# Side-chain changes in a nanobody modelled against a YjjG-family nucleotidase

The target, a noncanonical pyrimidine nucleotidase of the YjjG family from Marispirochaeta aestuarii, had the sequence: MKTYELVFIDADDTLFDYRKAEKEALSGAFQSHDISINDEIIKSYGSINKELWRKYEKNEITQEALRTERFRLLFNDLSLTIDHASFSEIYLDFLSNSAVLMENADTICRYLHENYTTVIITNGISKVQRNRFDKSPIRDCFDYLVISEEAGCNKPHIGIFEYAEQITGFSDREKMIIVGDSLTSDIAGGINYGIDTCWLNLHGTDNTKGIQPTYSVSNLLELRNIL

The starting binder was a nanobody of 120 residues: EVQLVESGGGLVQPGGSLRLSCTTSTSISSFDRMGWYRQAPGKQRELVASIDDDGDTLYADSMKGRFTISRDNARNTVFLEMNNLTTEDTAVYYCNAYKKLAPPRSTVYWGQGTQVTVSS

Predicted starting complex, target first:
Amino acid sequence: MKTYELVFIDADDTLFDYRKAEKEALSGAFQSHDISINDEIIKSYGSINKELWRKYEKNEITQEALRTERFRLLFNDLSLTIDHASFSEIYLDFLSNSAVLMENADTICRYLHENYTTVIITNGISKVQRNRFDKSPIRDCFDYLVISEEAGCNKPHIGIFEYAEQITGFSDREKMIIVGDSLTSDIAGGINYGIDTCWLNLHGTDNTKGIQPTYSVSNLLELRNIL
Amino acid sequence: EVQLVESGGGLVQPGGSLRLSCTTSTSISSFDRMGWYRQAPGKQRELVASIDDDGDTLYADSMKGRFTISRDNARNTVFLEMNNLTTEDTAVYYCNAYKKLAPPRSTVYWGQGTQVTVSS
Repeated sequence: MKTYELVFIDADDTLFDYRKAEKEALSGAFQSHDISINDEIIKSYGSINKELWRKYEKNEITQEALRTERFRLLFNDLSLTIDHASFSEIYLDFLSNSAVLMENADTICRYLHENYTTVIITNGISKVQRNRFDKSPIRDCFDYLVISEEAGCNKPHIGIFEYAEQITGFSDREKMIIVGDSLTSDIAGGINYGIDTCWLNLHGTDNTKGIQPTYSVSNLLELRNIL
Repeated sequence: EVQLVESGGGLVQPGGSLRLSCTTSTSISSFDRMGWYRQAPGKQRELVASIDDDGDTLYADSMKGRFTISRDNARNTVFLEMNNLTTEDTAVYYCNAYKKLAPPRSTVYWGQGTQVTVSS
């Protein structure tokens, strides 16, 4: 029977409702230019953003480039003449002020923090992540916040976990587990680093990626059956 | 304002040695950990070694036995001794410092980096 001491847990789409935050931030930023968003804009942005974050996972784009490139591509698709760097700053400001939790995220964060060393580990932007954790009900429910932009490396690469070893002083991989919703980021990252993994499969999606987690759960509260 | 300045990089032949230095504008005792990272072109930044305020060291698995991290509190300097260098060690080497604040708050400082090139 494995006994864990350190739990890595993802932020977006694990603890925070990123889809809702993204929609609200996109709406706010477009409204500042007197444009109402619609389903076509949301779908186009979602597709572009997903592809760019996939490239980021593969080390094919820097995070600095990603945060403006997504709007350059979007505005080209929409035939809009808006300064994409300026728009990106407005968008990130709205995004950083959103702290909408996933169902039971506060309950599970308190449970994990009481029983384990808890490390939030996220492929994200420092300004966004630090501000929204500070504004959230879970701001005091974890020990460390590890952000790819600050570390200079990202999931699924082992460098971000090595960065976490440096800041926590904890290196016993046999006593570590990562929890996250992304097979290609969280689960692949844990496997690459050599720790146990728990896939949070909120939507009942079939695992067609050939990436085998140690555990799978269908909601956050089920983590108490493993941890 | 905390500043970290790396030095000691340069061109070296395979099998050679270099000593990198990272000098801080404040006392290195004020940081919980300091470390060396490197980033090769097209690759992610990766840990090389770190050292805490008690002198405890951590090395990336691939670096063990060839590299040594040490500190000199009097000079506010952390060193990286690199031996038996290969072309795989070619990268920009970065110094960093980590300071824990009231949990979970923290801050990290990075230097500008120093280039190490290993080639014949």

The site included target helix residues E162, Y163, E165, Q166 and I167, strand residue Y144, and several loops. The nanobody met it with both its framework and its CDR loops. Residues are numbered sequentially along each chain, not by an antibody scheme. All structures and outcomes described here were computed, and none was measured.

(1) Binding was first examined for the Y98S variant, and the prediction was a loss relative to the starting design. In CDR3, Y98 had rested against target I167. Serine offers little nonpolar surface in place of the ring, but the variant could not be placed reliably, so its contacts remained unknown. The tyrosine was kept.

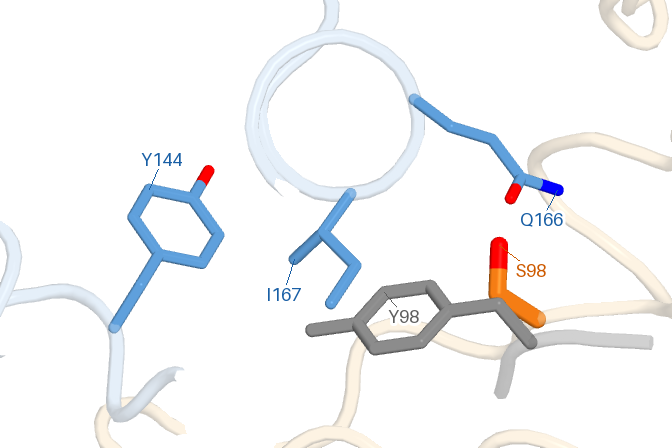
Y98S near target Y144, Q166 and I167, with the old side chain in gray, the new one in orange and target residues in blue. In every panel, a dashed line is a polar contact in that particular model; a bond that most other predictions lack is treated as absent in the text.

(2) Given P104W, the binder was predicted to bind far better. This CDR3 proline had packed only against target F142. Tryptophan lay against target F133, D134, R139, F142, Y144 and L145, and the residue formed hydrogen bonds involving its own or the target's backbone at R130, R139 and D143. The broad indole probably covered aromatic and aliphatic surface that proline could not reach. The swap was carried forward.

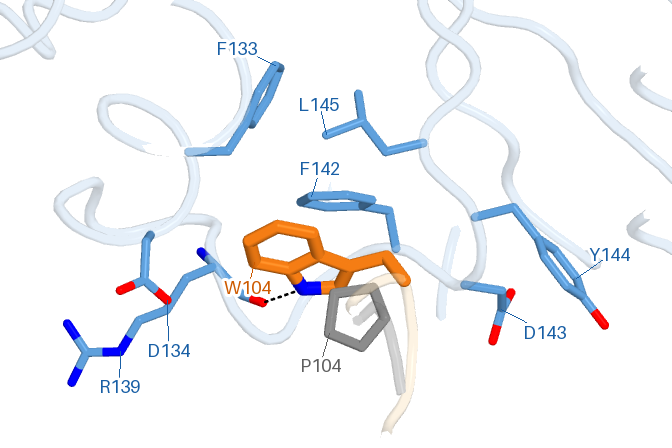
P104W among target F133, D134, R139, F142, Y144 and L145.

(3) L58I/Y98I was expected to lower affinity greatly. In CDR2, position 58 lost its packing on target E165, while I98 lay against target Q166 and I167. Binder R33 and Y37 lost their hydrogen bonds to target Q166, although binder S50 gained one. The two β-branched side chains may have disturbed the fit along this helix, and neither was retained.

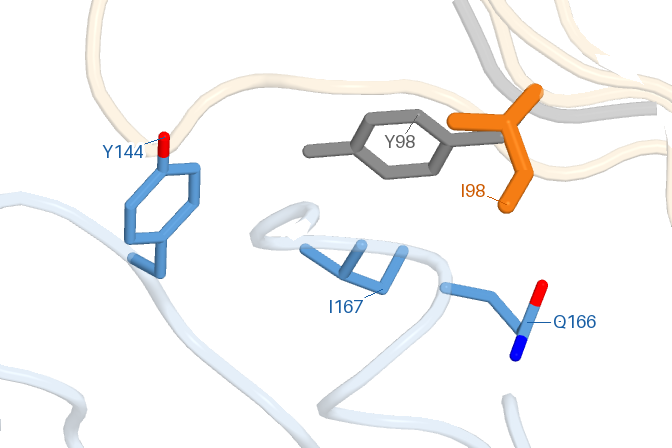
Y98I near target Y144, Q166 and I167.

(4) With Y98L/S106Y, predicted binding held level, and the best design so far stood. Leucine preserved the nonpolar contact with target I167. In CDR3, S106 had hydrogen-bonded to target R130; Y106 did so through its backbone, packed against target L145 and I167, and bonded to the L145 backbone. These additions were possibly offset by hydrogen bonds lost from binder W104 and W110.

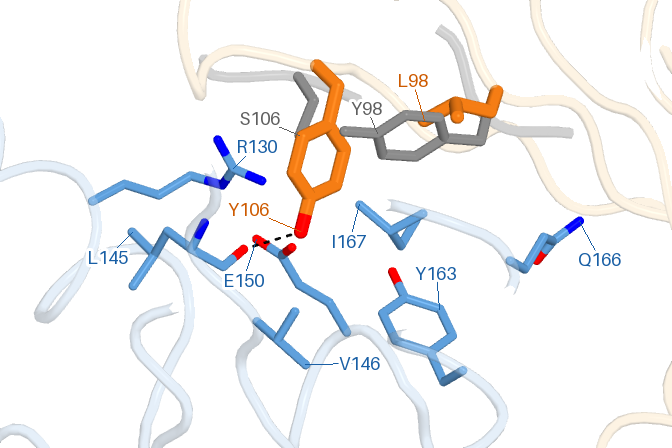
Y98L/S106Y with target R130, L145 and I167.

(5) Relative to the best design so far, L58I alone was predicted to bind worse and was set aside. Isoleucine made no lasting contact where leucine had met target E165, and binder L47 lost its packing on target E162. Since the two side chains are isomers, shape was the likely cause. The loss was smaller than in variant 3, suggesting that Y98I had added to that decline.

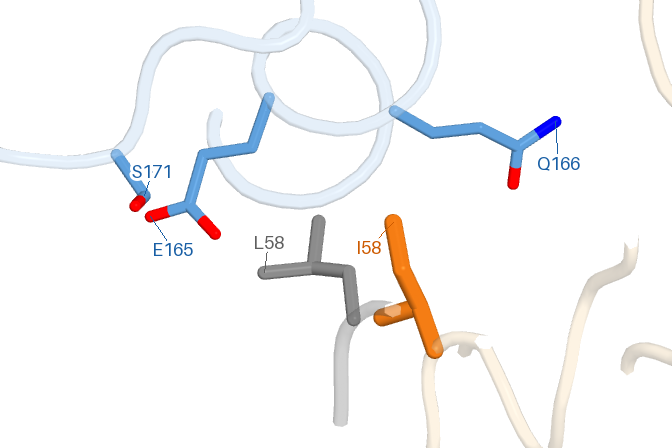
L58I near target E165 and Q166.

(6) For the N96P/S106G variant, computed affinity declined, and both swaps were dropped. In CDR3, N96 had hydrogen-bonded to target Q166, which proline, lacking a polar side chain, only grazed. G106 still reached target R130 through its backbone, but binder W104 lost its own bond to that arginine. The missing amide at 96 was a plausible, though not isolated, cause.

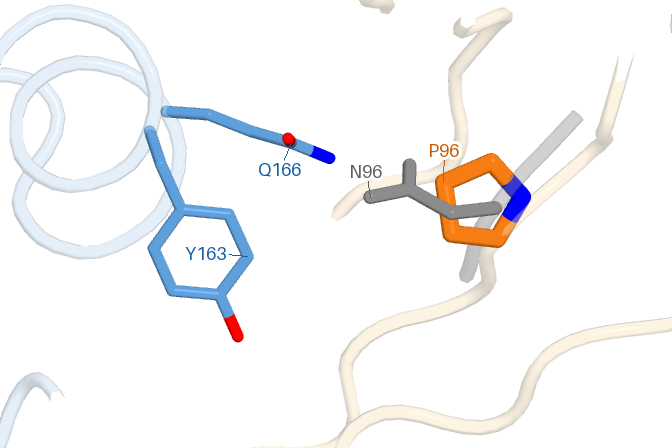
N96P beside target Y163 and Q166.

(7) For K100V/W104Q, the modelled result was a large loss against the best design so far. In CDR3, the long K100 side chain had lain on target Y144, whereas valine found no steady partner. Glutamine at 104 contacted only target D140 and F142, abandoning most of the tryptophan's patch. Both swaps removed packing surface, which probably explained the loss, and neither was kept.

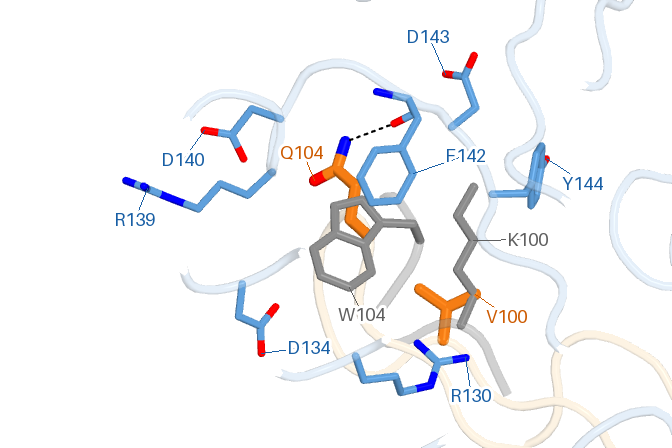
K100V/W104Q near target D134, R139, D140, F142 and Y144.

(8) Given S50Q/R105E, the binder was expected to bind far worse, and the pair was discarded. In CDR2, S50 had sat against target Q166. In CDR3, R105 had formed a salt bridge with target D134 while lying near the like-charged R139. No dependable pose emerged, so crowding by glutamine and repulsion between glutamate and target D134 remained conjectures.

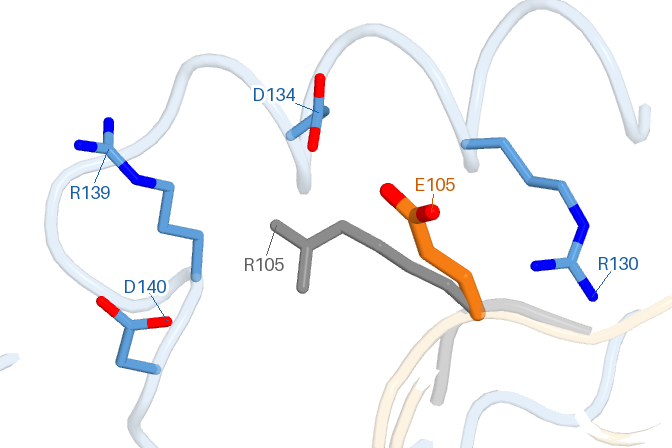
R105E, laid onto the earlier design's pose, near target R130, D134, R139 and D140.

(9) P103R was expected to leave affinity about intact. The CDR3 proline had brushed target F142 and D143, and arginine only brushed target D140 and D143. No salt bridge formed despite these nearby acids, consistent with a peripheral position. The proline stayed.

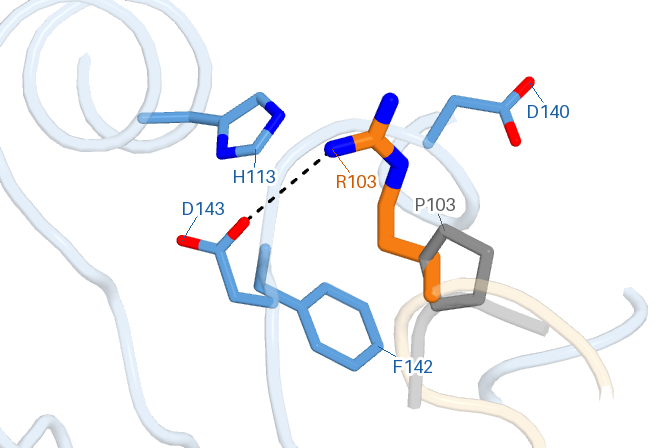
P103R near target D140, F142 and D143.

(10) With L58Q, predicted binding also held. Glutamine traded leucine's packing on target E165 for a hydrogen bond to target Q166. Binder S50 and L47 gained contacts with that same residue, while binder Y37 lost its own and L47 left target E162. The rearrangement appeared to balance out, and leucine was retained.

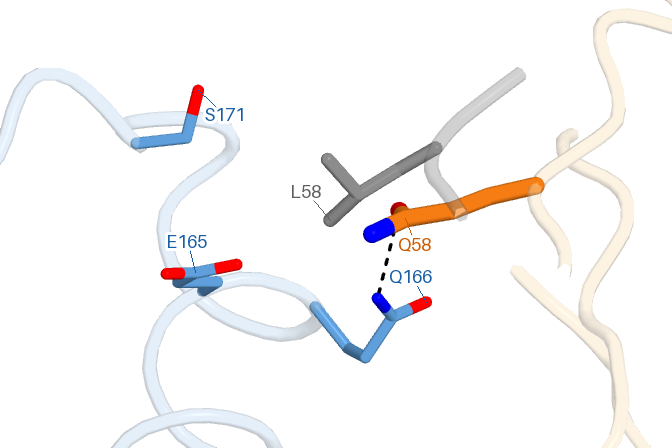
L58Q near target E165 and Q166.

(11) Relative to the best design so far, S106G/V108N was predicted to bind about equally and was not adopted. G106 again met target R130 through its backbone. In CDR3, V108 had skimmed target E150 and Y163, whereas asparagine packed against Y163 and hydrogen-bonded to it. Binder R45 gained bonds to the target backbone, but W104 and W110 each lost one, perhaps cancelling the benefit.

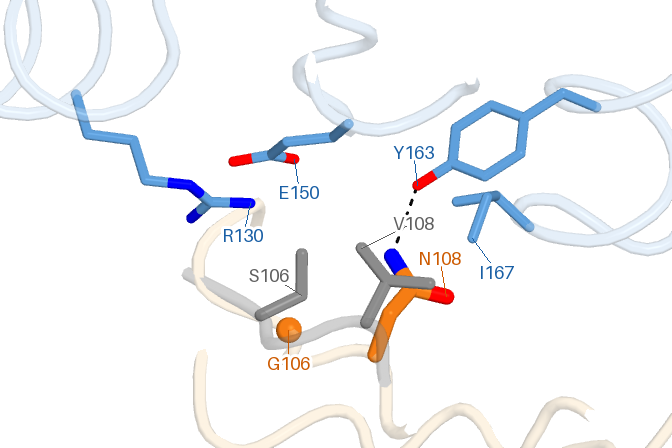
S106G/V108N with target R130, E150 and Y163.

(12) For the R33T/R105Y variant, computed affinity improved, and both swaps were carried forward. In CDR1, threonine kept the packing on target Q166 but lost arginine's bond to its backbone. Y105 only grazed target R130, giving up both the salt bridge with D134 and the like-charge approach to R139. Binder K100, P103 and W110 gained contacts, while W104 shed some. Relief of repulsion may have helped, but the contacts did not clearly explain the gain, and neither swap was tested alone.

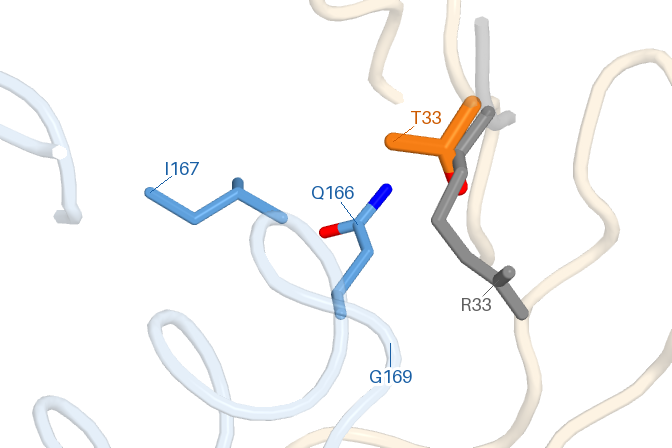
R33T beside target Q166 and I167.

(13) For G35A/W104F, the prediction was a loss relative to the new best design. In CDR1, alanine packed against target Q166, which glycine had scarcely reached. F104 stayed on target D134 and R139 but lost the packing on F133 and the hydrogen bond to D134. The smaller ring, lacking the indole NH, was a likely cause, although G35A could also have contributed. Neither swap was kept.

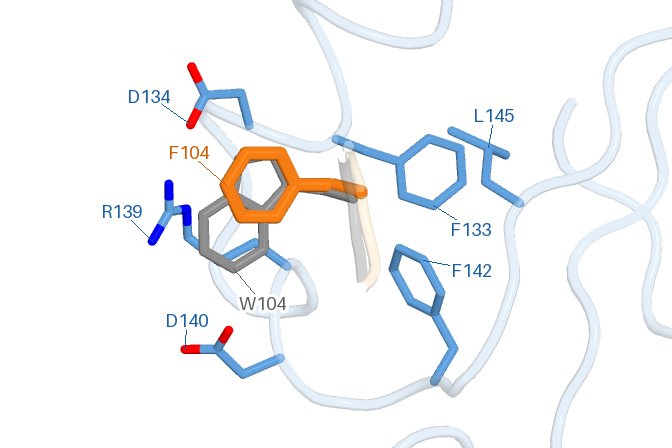
W104F among target F133, D134 and R139.

(14) Given Y98R, the binder was predicted to bind far worse, so tyrosine remained. The swap put a charged group where the ring had packed on target I167, probably a poor match for that nonpolar side chain. The pose was too uncertain to confirm this.

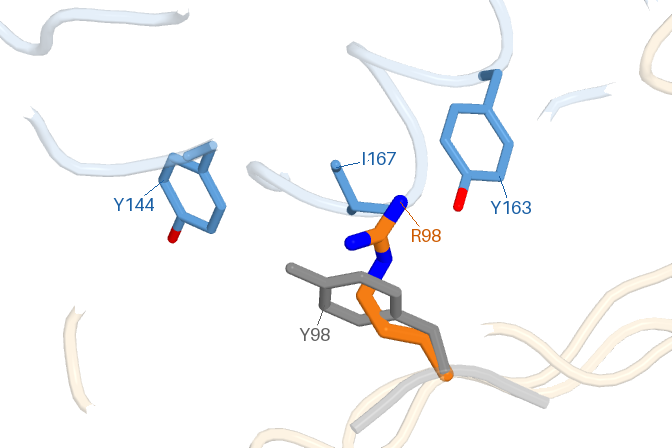
Y98R, laid onto the earlier design's pose, near target Y144, Y163 and I167.

The best design overall, R33T/P104W/R105Y, had a confidently modelled interface and was predicted to bind far better than the start. Its sequence was: EVQLVESGGGLVQPGGSLRLSCTTSTSISSFDTMGWYRQAPGKQRELVASIDDDGDTLYADSMKGRFTISRDNARNTVFLEMNNLTTEDTAVYYCNAYKKLAPWYSTVYWGQGTQVTVSS

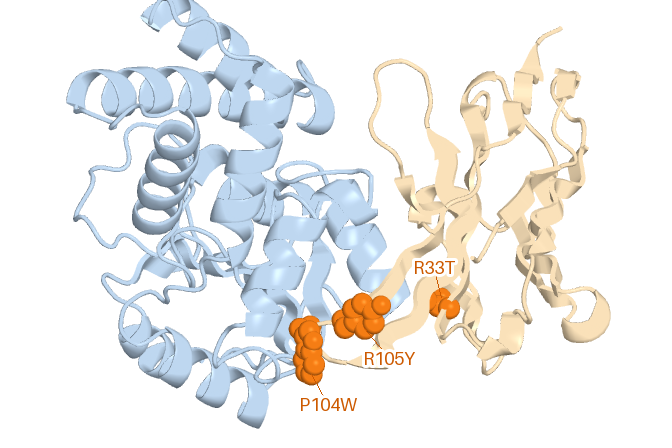
The final complex, with the target in pale blue, the binder in pale orange and the side chains that differ from the start as orange spheres.

The predictions favored, above all, tryptophan at binder position 104, covering target F133 and R139 and hydrogen-bonding to D134. Against target I167 they favored tyrosine at 98; leucine was tolerated alongside S106Y, whereas variants with serine, arginine or isoleucine fared poorly. Position 58 accepted leucine or glutamine, both unbranched at the β-carbon, but not isoleucine. T33 and Y105 were favored as a pair over two arginines, and positions 103, 106 and 108 appeared permissive.

The modelled interface also rested on hydrogen bonds from binder Y37 and N96 to target Q166, on K100 lying against target Y144, and on framework residues Q44, L47 and W110. Smaller side chains at 100 and 104, proline at 96, glutamine at 50 and glutamate at 105 appeared only in disfavored pairs, so the predictions argued for avoiding them without establishing their individual costs.